Biochemist: What is the target, and where does the binder sit?

Structural biologist: It is a CopY family transcriptional regulator. The site is mostly helical, with a few loop residues, and an 88-residue minibinder lays two helices against it. All structures and outcomes here are computed, and none has been measured experimentally.

Biochemist: The target sequence is: MTVFRPGRRGSAALFGPLEAEVMDVIWEKGQPVTVGDVADSLARRDPPLAYSTIKTILTNLSDKGYLSKRSAGRANEFMAKKSKMHFQRDVIGGVVSSLLRDYRNPLLTHLAQELADDPESIAEFERLLAERKKQRSRDA

The starting binder is: GLEEIKKERREEAREFLQFLAEAFQDFEDQAEDILKKSGSVGEFYKKLKKLKKDFVKFLDKAIEKFLKKMKKIKKKYDKEKAKEEAAS

Predicted complex (target, then binder):
Amino acid sequence: MTVFRPGRRGSAALFGPLEAEVMDVIWEKGQPVTVGDVADSLARRDPPLAYSTIKTILTNLSDKGYLSKRSAGRANEFMAKKSKMHFQRDVIGGVVSSLLRDYRNPLLTHLAQELADDPESIAEFERLLAERKKQRSRDA
Amino acid sequence: GLEEIKKERREEAREFLQFLAEAFQDFEDQAEDILKKSGSVGEFYKKLKKLKKDFVKFLDKAIEKFLKKMKKIKKKYDKEKAKEEAAS
């Protein structure tokens, strides 16, 4: 199995369910938040999340590059580095890029073997690939 | 002749690449629709993950079918090549 490796920054590795809930709170607030702010926003959750769990999630999201962290008096504040829409589009782009990689290379190898004596077919296939690479570079 | 079979092979490959390009475009369109209609990131993730899973199954089947067609064309090619070599 090929090791899944999305782009590090802005990469759209899918969030776990709790990480997704926390990111929604942050994007809904639209301003820097503390652990307490997130805990208050999730206070009616069932089952409840412990304060320490929320703190761990925020720290992990910051370590992964999804949040900026800064000291603001007594507590750290966290803020999303990208808007929700920008992030979600990056997720879609990452999924598309991953699918092209996972299917393009094996398919290219197979077609090259079958079409080795047909340079027009190989050139057309290479043109298609170049177009997808160019699109990914523009979106990155 | 060999040239007609090579033409058939090129046309099948061209048609399949067009089909794939359209399929990926359709996936992107559906993913954008999920983005626009999802109320939460969790909902977005859940729906996108399912869309991806279904698309992978679709791609696997489409590629398998394409490769079976190419194998049949290769058999035609090999038969015709052997026939032409025997005649020369």
């Amino acid at each position: 199995m090929t090791v899944f490796r999305p782009g590090r920054r802005g990469s759209a590795a899918l969030f776990g369910p709790l990480e997704a809930e926390v990111m929604d709170v942050i994007w809904e607030k639209g301003q820097p938040v503390t652990v307490g702010d997130v805990a208050d926003s999730l206070a009616r959750r069932d089952p409840p999340l412990a304060y320490s769990t929320i703190k761990t999630i925020l720290t992990n999201l910051s370590d992964k590059g999804y949040l900026s962290k800064r000291s603001a008096g007594r507590a750290n504040e966290f803020m999303a580095k990208k808007s929700k829409m920008h992030f979600q589009r990056d997720v879609i782009g990452g999924v598309v890029s991953s699918l092209l990689r996972d299917y393009r290379n094996p398919l290219l190898t197979h077609l090259a073997q079958e079409l080795a004596d047909d340079p027009e077919s190989i050139a057309e296939f290479e043109r298609l690939l170049a177009e997808r690479k160019k699109q990914r570079s523009r979106d990155a | 002749g060999l040239e007609e079979i090579k033409k058939e092979r090129r046309e099948e490959a061209r048609e399949f690449l067009q089909f794939l390009a359209e399929a990926f475009q359709d996936f992107e369109d559906q993913a954008e629709d999920i983005l626009k209609k999802s109320g939460s990131v969790g909902e977005f993730y859940k729906k996108l993950k399912k869309l991806k899973k279904d698309f992978v199954k679709f791609l696997d089947k489409a590629i398998e079918k394409f490769l079976k067609k190419m194998k049949k064309i290769k058999k035609k090619y090999d038969k015709e090549k052997a026939k032409e070599e025997a005649a020369s």

Does the binder replacement K53->E impair binding?

Structural biologist: No, predicted binding is left intact. This helix 2 position makes no lasting target contact with either charge. The starting binder remains the working design, our best so far, which changes only when a variant improves on it.

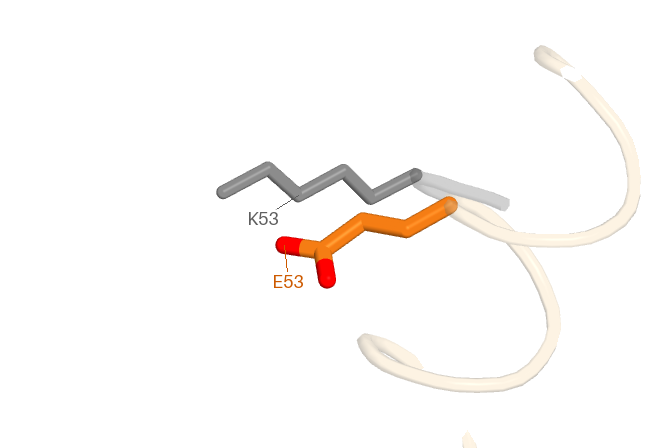
K53->E, with the old side chain gray and the new one orange; target residues, blue in other close-ups, are too distant to appear. Here and below, any dashes link polar atoms that lie close in one sampled model; some don't hold up in repeat predictions, and the text doesn't count them.

Biochemist: What does G42->Q do to affinity?

Structural biologist: It leaves predicted affinity alone. On helix 2, glycine grazes the target's A20 and D24. Glutamine also reaches P17 and E21, but only lightly.

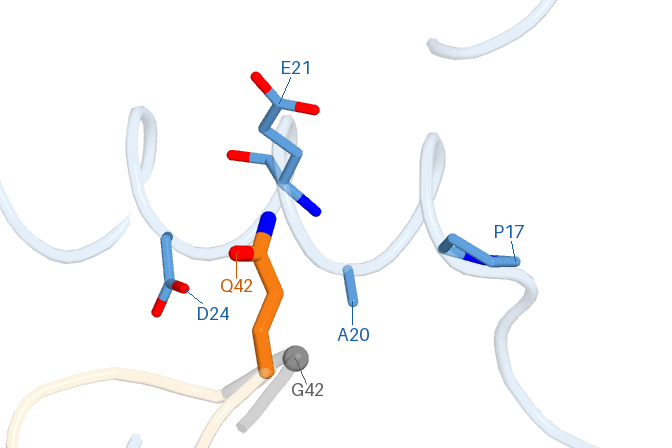
G42->Q beside target P17, A20, E21 and D24.

Biochemist: Is binding preserved with E28->D, F44->E and Y45->F?

Structural biologist: No, it is predicted to fall sharply. In the working design, E28 rests on target V96, F44 on Q88, V91 and I92, and Y45 on L14, F15, F87 and V91. The variant cannot be placed reliably, so its contacts are unknown. Putting a carboxylate into the largely nonpolar spot F44 occupies is a plausible cause, though the replacements aren't separated.

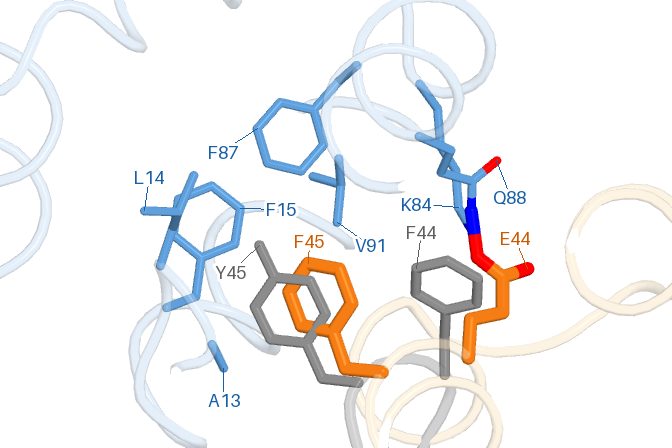
Y45->F and F44->E with target L14, F15, F87, Q88 and V91.

Biochemist: Is L17->R worth pursuing?

Structural biologist: Not for binding, which is predicted to be unchanged. On helix 1, leucine lies against target F125, while arginine lies against E124. Binder F66 picks up F125, perhaps compensating, although it and binder F16 lose target L107.

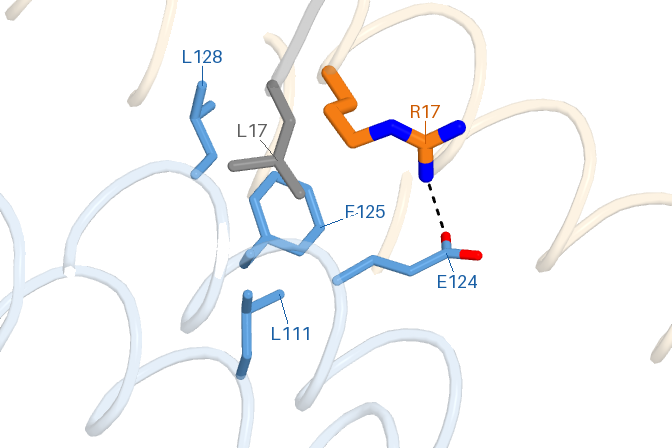
L17->R among target L111, E124, F125 and L128.

Biochemist: Does L35->M compromise binding relative to the working design?

Structural biologist: No, it is a predicted improvement, and M35 is carried forward. This helix 1 side chain keeps target Q88, R89 and I92 and adds M85. The longer, flexible methionine probably fits that helical surface better, even though binder V41 and Y45 give up some packing.

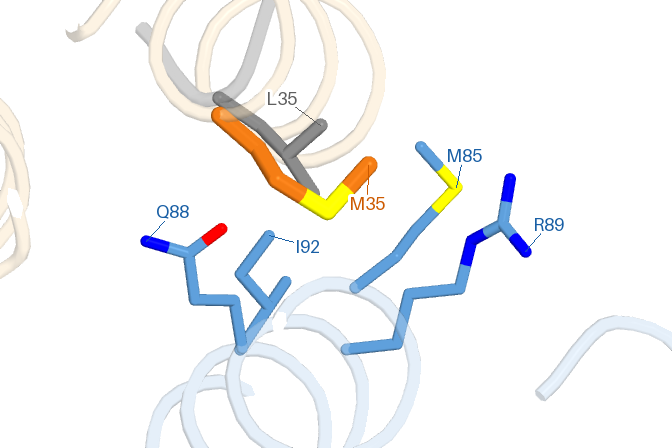
L35->M against target M85, Q88, R89 and I92.

Biochemist: Do L17->A, L48->R and L59->I impair binding?

Structural biologist: Yes, predicted binding is badly impaired. Binder position 17, which touches target L129 in the current working design, loses contact as alanine. Position 59 keeps target Y103. On helix 2, L48 skims target V91, I92 and V95, whereas arginine presses against V95. A charge beside that hydrophobic patch may be costly, but I can't assign it sole blame.

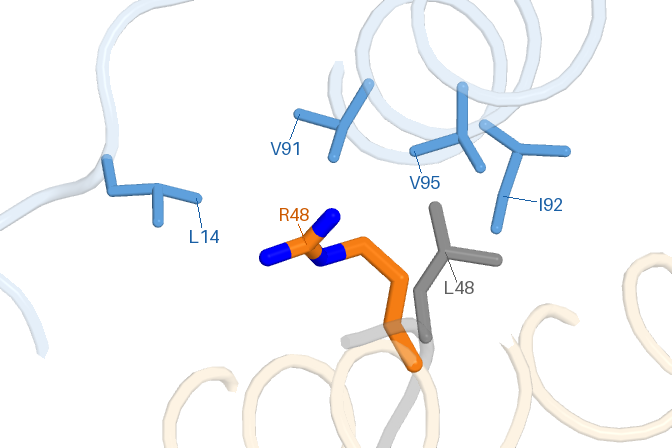
L48->R near target L14, V91, I92 and V95, with the old binder overlaid on the new pose.

Biochemist: What do K52->E, F55->L and D60->G do to affinity?

Structural biologist: They leave modelled affinity about where it is. Along helix 2, E52 keeps target V95 but loses L99, L55 only brushes L99, and G60 gives up the hydrogen bond to target Y103. Binder Y45 regains target V91. The lost contacts appear dispensable in this combination.

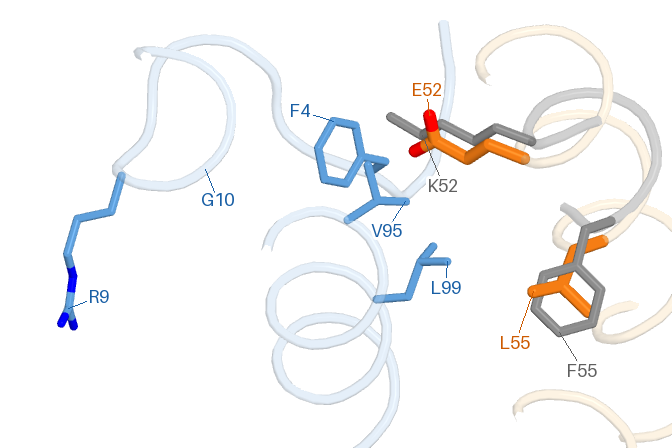
K52->E and F55->L with target F4, R9, G10, V95 and L99.

Biochemist: Is binding preserved in the variant with A21->Y, Y45->M and F55->I?

Structural biologist: Yes, essentially preserved in the prediction. On helix 1, Y21 leans on target R132, which alanine hardly reaches. M45 keeps target L14 and F15 but loses F87 and tyrosine's hydrogen bond to the F15 backbone. I55 still meets target L99. Gains and losses may cancel.

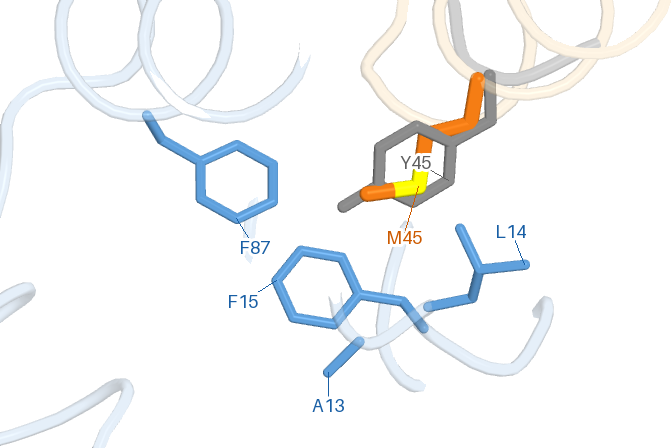
Y45->M beside target A13, L14, F15 and F87.

Biochemist: Is the variant with R9->K, E32->L and Y45->L worth pursuing?

Structural biologist: Yes, it is predicted to bind better, and all three enter the working design. On helix 1, R9 touches target L115 and forms a salt bridge with D117; lysine instead lies along E114 and hydrogen-bonds to its backbone. L32 gives up a salt bridge to target R89 and just grazes I92. L45 keeps its packing against target F15, losing L14, F87 and the hydrogen bond. These contacts, mostly losses, don't explain the gain.

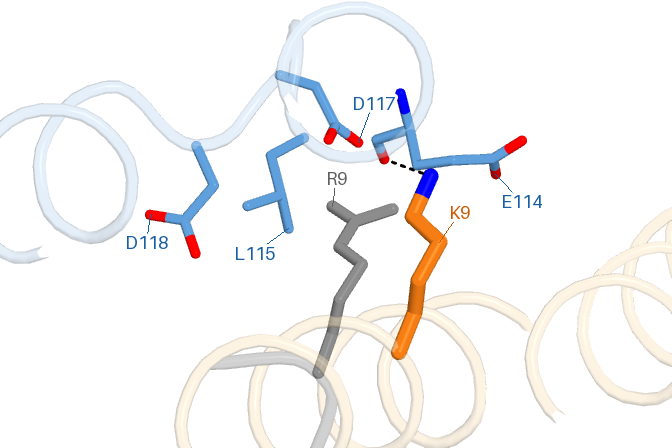
R9->K near target E114, L115, D117 and D118.

Biochemist: Do R14->Y, F44->M and L67->V compromise binding?

Structural biologist: Yes, they compromise predicted binding. Y14 finds target L115 where arginine has no stable partner, and position 67 moves from target H110 to F125 and E126. M44 retains target Q88 and V91 but loses I92. Both variants replacing F44 fare worse, suggesting its ring matters, though neither changes it alone.

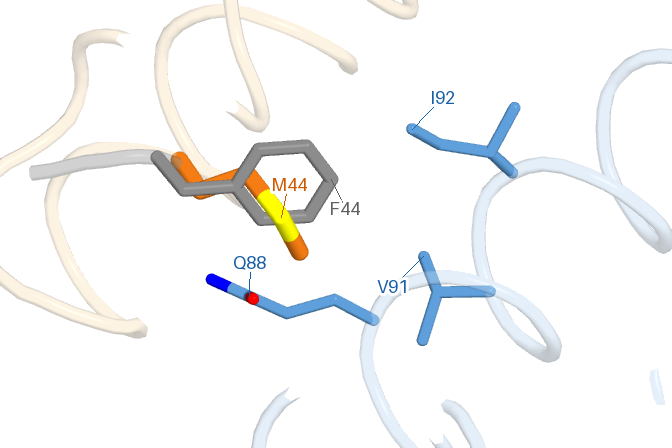
F44->M against target Q88, V91 and I92.

Biochemist: Do L20->F, E28->S and L59->M impair binding?

Structural biologist: No, binding is expected to stay intact. On helix 1, F20 adds target L100 and Y103 to leucine's contact with L107. S28 removes a negative charge near target D139, and M59 keeps Y103. That sounds favorable, yet brings no clear advantage.

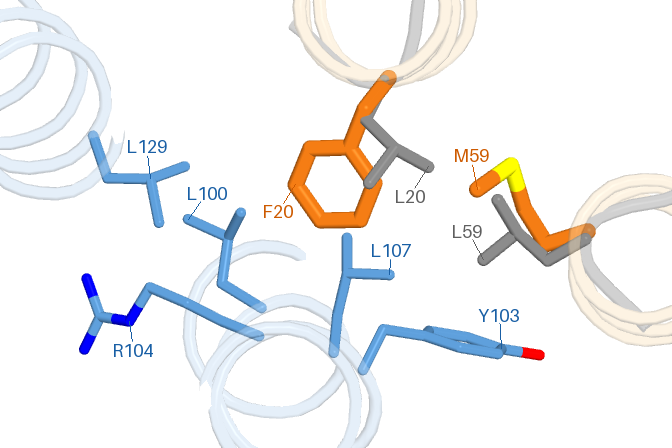
L20->F and L59->M with target L100, Y103, R104 and L107.

Biochemist: What do L48->A, F55->Y and L59->M do to affinity?

Structural biologist: They greatly reduce predicted affinity. A48 retains only a glancing contact with target I92, losing V91 and V95, and Y55 leaves target L99. M59 still meets target Y103 and is tolerated in the previous variant. I therefore suspect a gap at 48, a poorly accommodated hydroxyl at 55, or both.

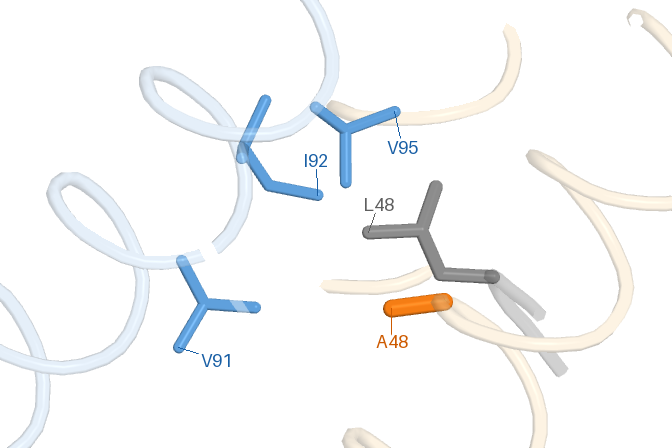
L48->A beside target V91, I92 and V95.

Biochemist: Is binding preserved with the reversal K9->R?

Structural biologist: Yes, predicted binding is essentially preserved, so K9 stays. Arginine trades the hydrogen bond and packing at target E114 for a salt bridge with D117. Either basic residue seems to serve, so lysine alone is unlikely to explain the earlier gain.

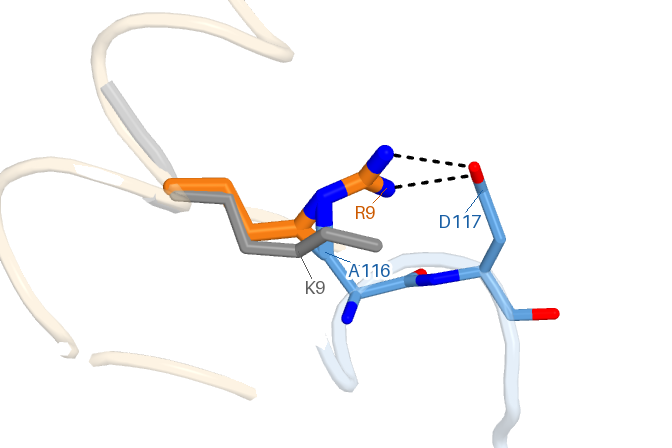
K9->R near target A116 and D117, with the old binder overlaid on the new pose.

Biochemist: Is the variant with Q25->R, L32->E and V56->A worth pursuing?

Structural biologist: Not for binding; the prediction is about the same. Q25 has no regular partner, while arginine sits near the like-charged target R132. E32 restores the salt bridge to target R89, and A56, like valine, touches Y103. With the reversals at 9 and 32 both tolerated, Y45->L becomes a candidate for that earlier gain, but it is never isolated.

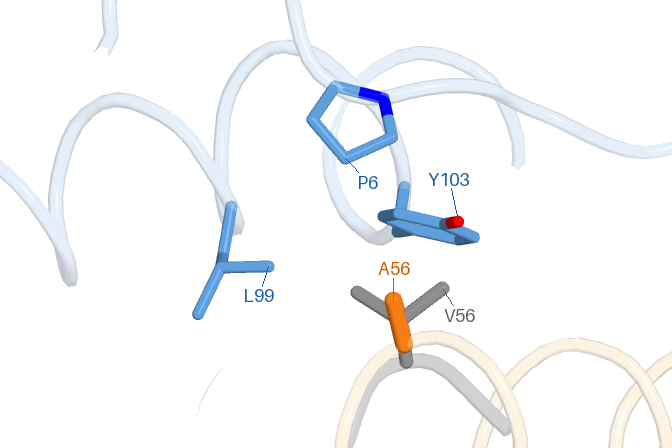
V56->A with target P6, L99 and Y103.

Biochemist: Does L20->F alone compromise binding?

Structural biologist: No, it is predicted to match the working design. The ring keeps target L107 and adds Y103, and binder R14 gains a salt bridge to target E124. Leucine apparently supplies enough nonpolar surface already.

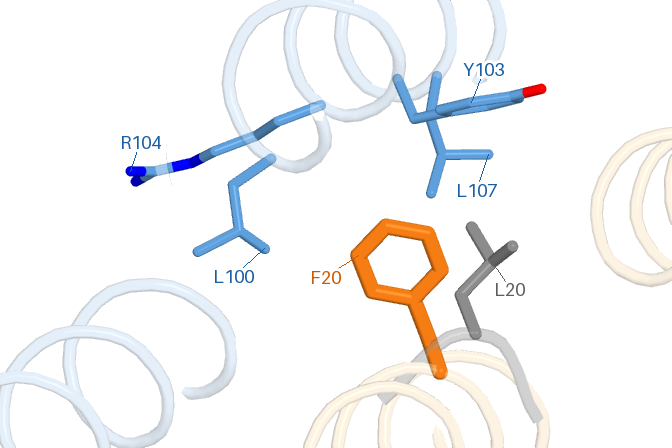
L20->F among target L100, Y103, R104 and L107.

Biochemist: Does V56->M impair binding?

Structural biologist: No, computed binding is left intact. From helix 2, methionine keeps valine's contact with target Y103 and extends to L99. This position seems to accept nonpolar side chains of several sizes.

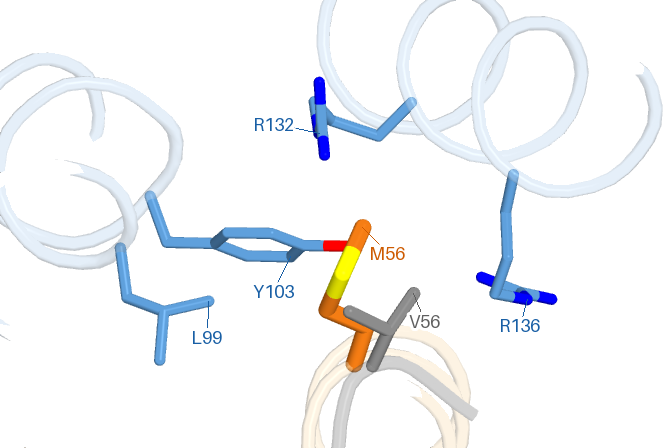
V56->M near target L99, Y103, R132 and R136, with the old binder overlaid on the new pose.

Biochemist: Which design is best overall?

Structural biologist: The working design carrying R9->K, E32->L, L35->M and Y45->L. It is predicted to bind better than the start, and its interface is modelled with confidence.

Its sequence is: GLEEIKKEKREEAREFLQFLAEAFQDFEDQALDIMKKSGSVGEFLKKLKKLKKDFVKFLDKAIEKFLKKMKKIKKKYDKEKAKEEAAS

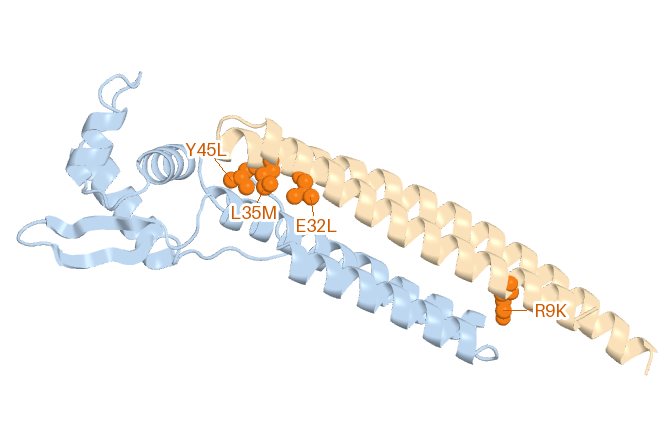
The whole final complex, with the target pale blue, the binder pale orange and side chains that differ from the start as orange spheres.

Biochemist: So what does this target want from a binder?

Structural biologist: The predictions favor a continuous hydrophobic face along the target's helical surface from Q88 to L111. Binder F24 and F27 cover target V95, V96, L99 and L100, binder L59 and I63 meet Y103, and binder V41 sits against A20, D24 and W27. Of these, only L59 is varied.

The clearest preference is methionine over leucine at binder position 35, against target Q88, R89 and I92. Less directly, combined replacements favor keeping aromatic F44 and leucine at 48, near target V91 and I92. They also support leucine at 45 against target F15, and phenylalanine, leucine or isoleucine at 55 by target L99. Position 9 accepts either lysine or arginine beside the target's acidic E114 and D117.

The predictions argue against charged or smaller side chains at 44 and 48, and possibly tyrosine at 55. Extra bulk at 20, 42 or 56 reaches more of the target without improving predicted binding.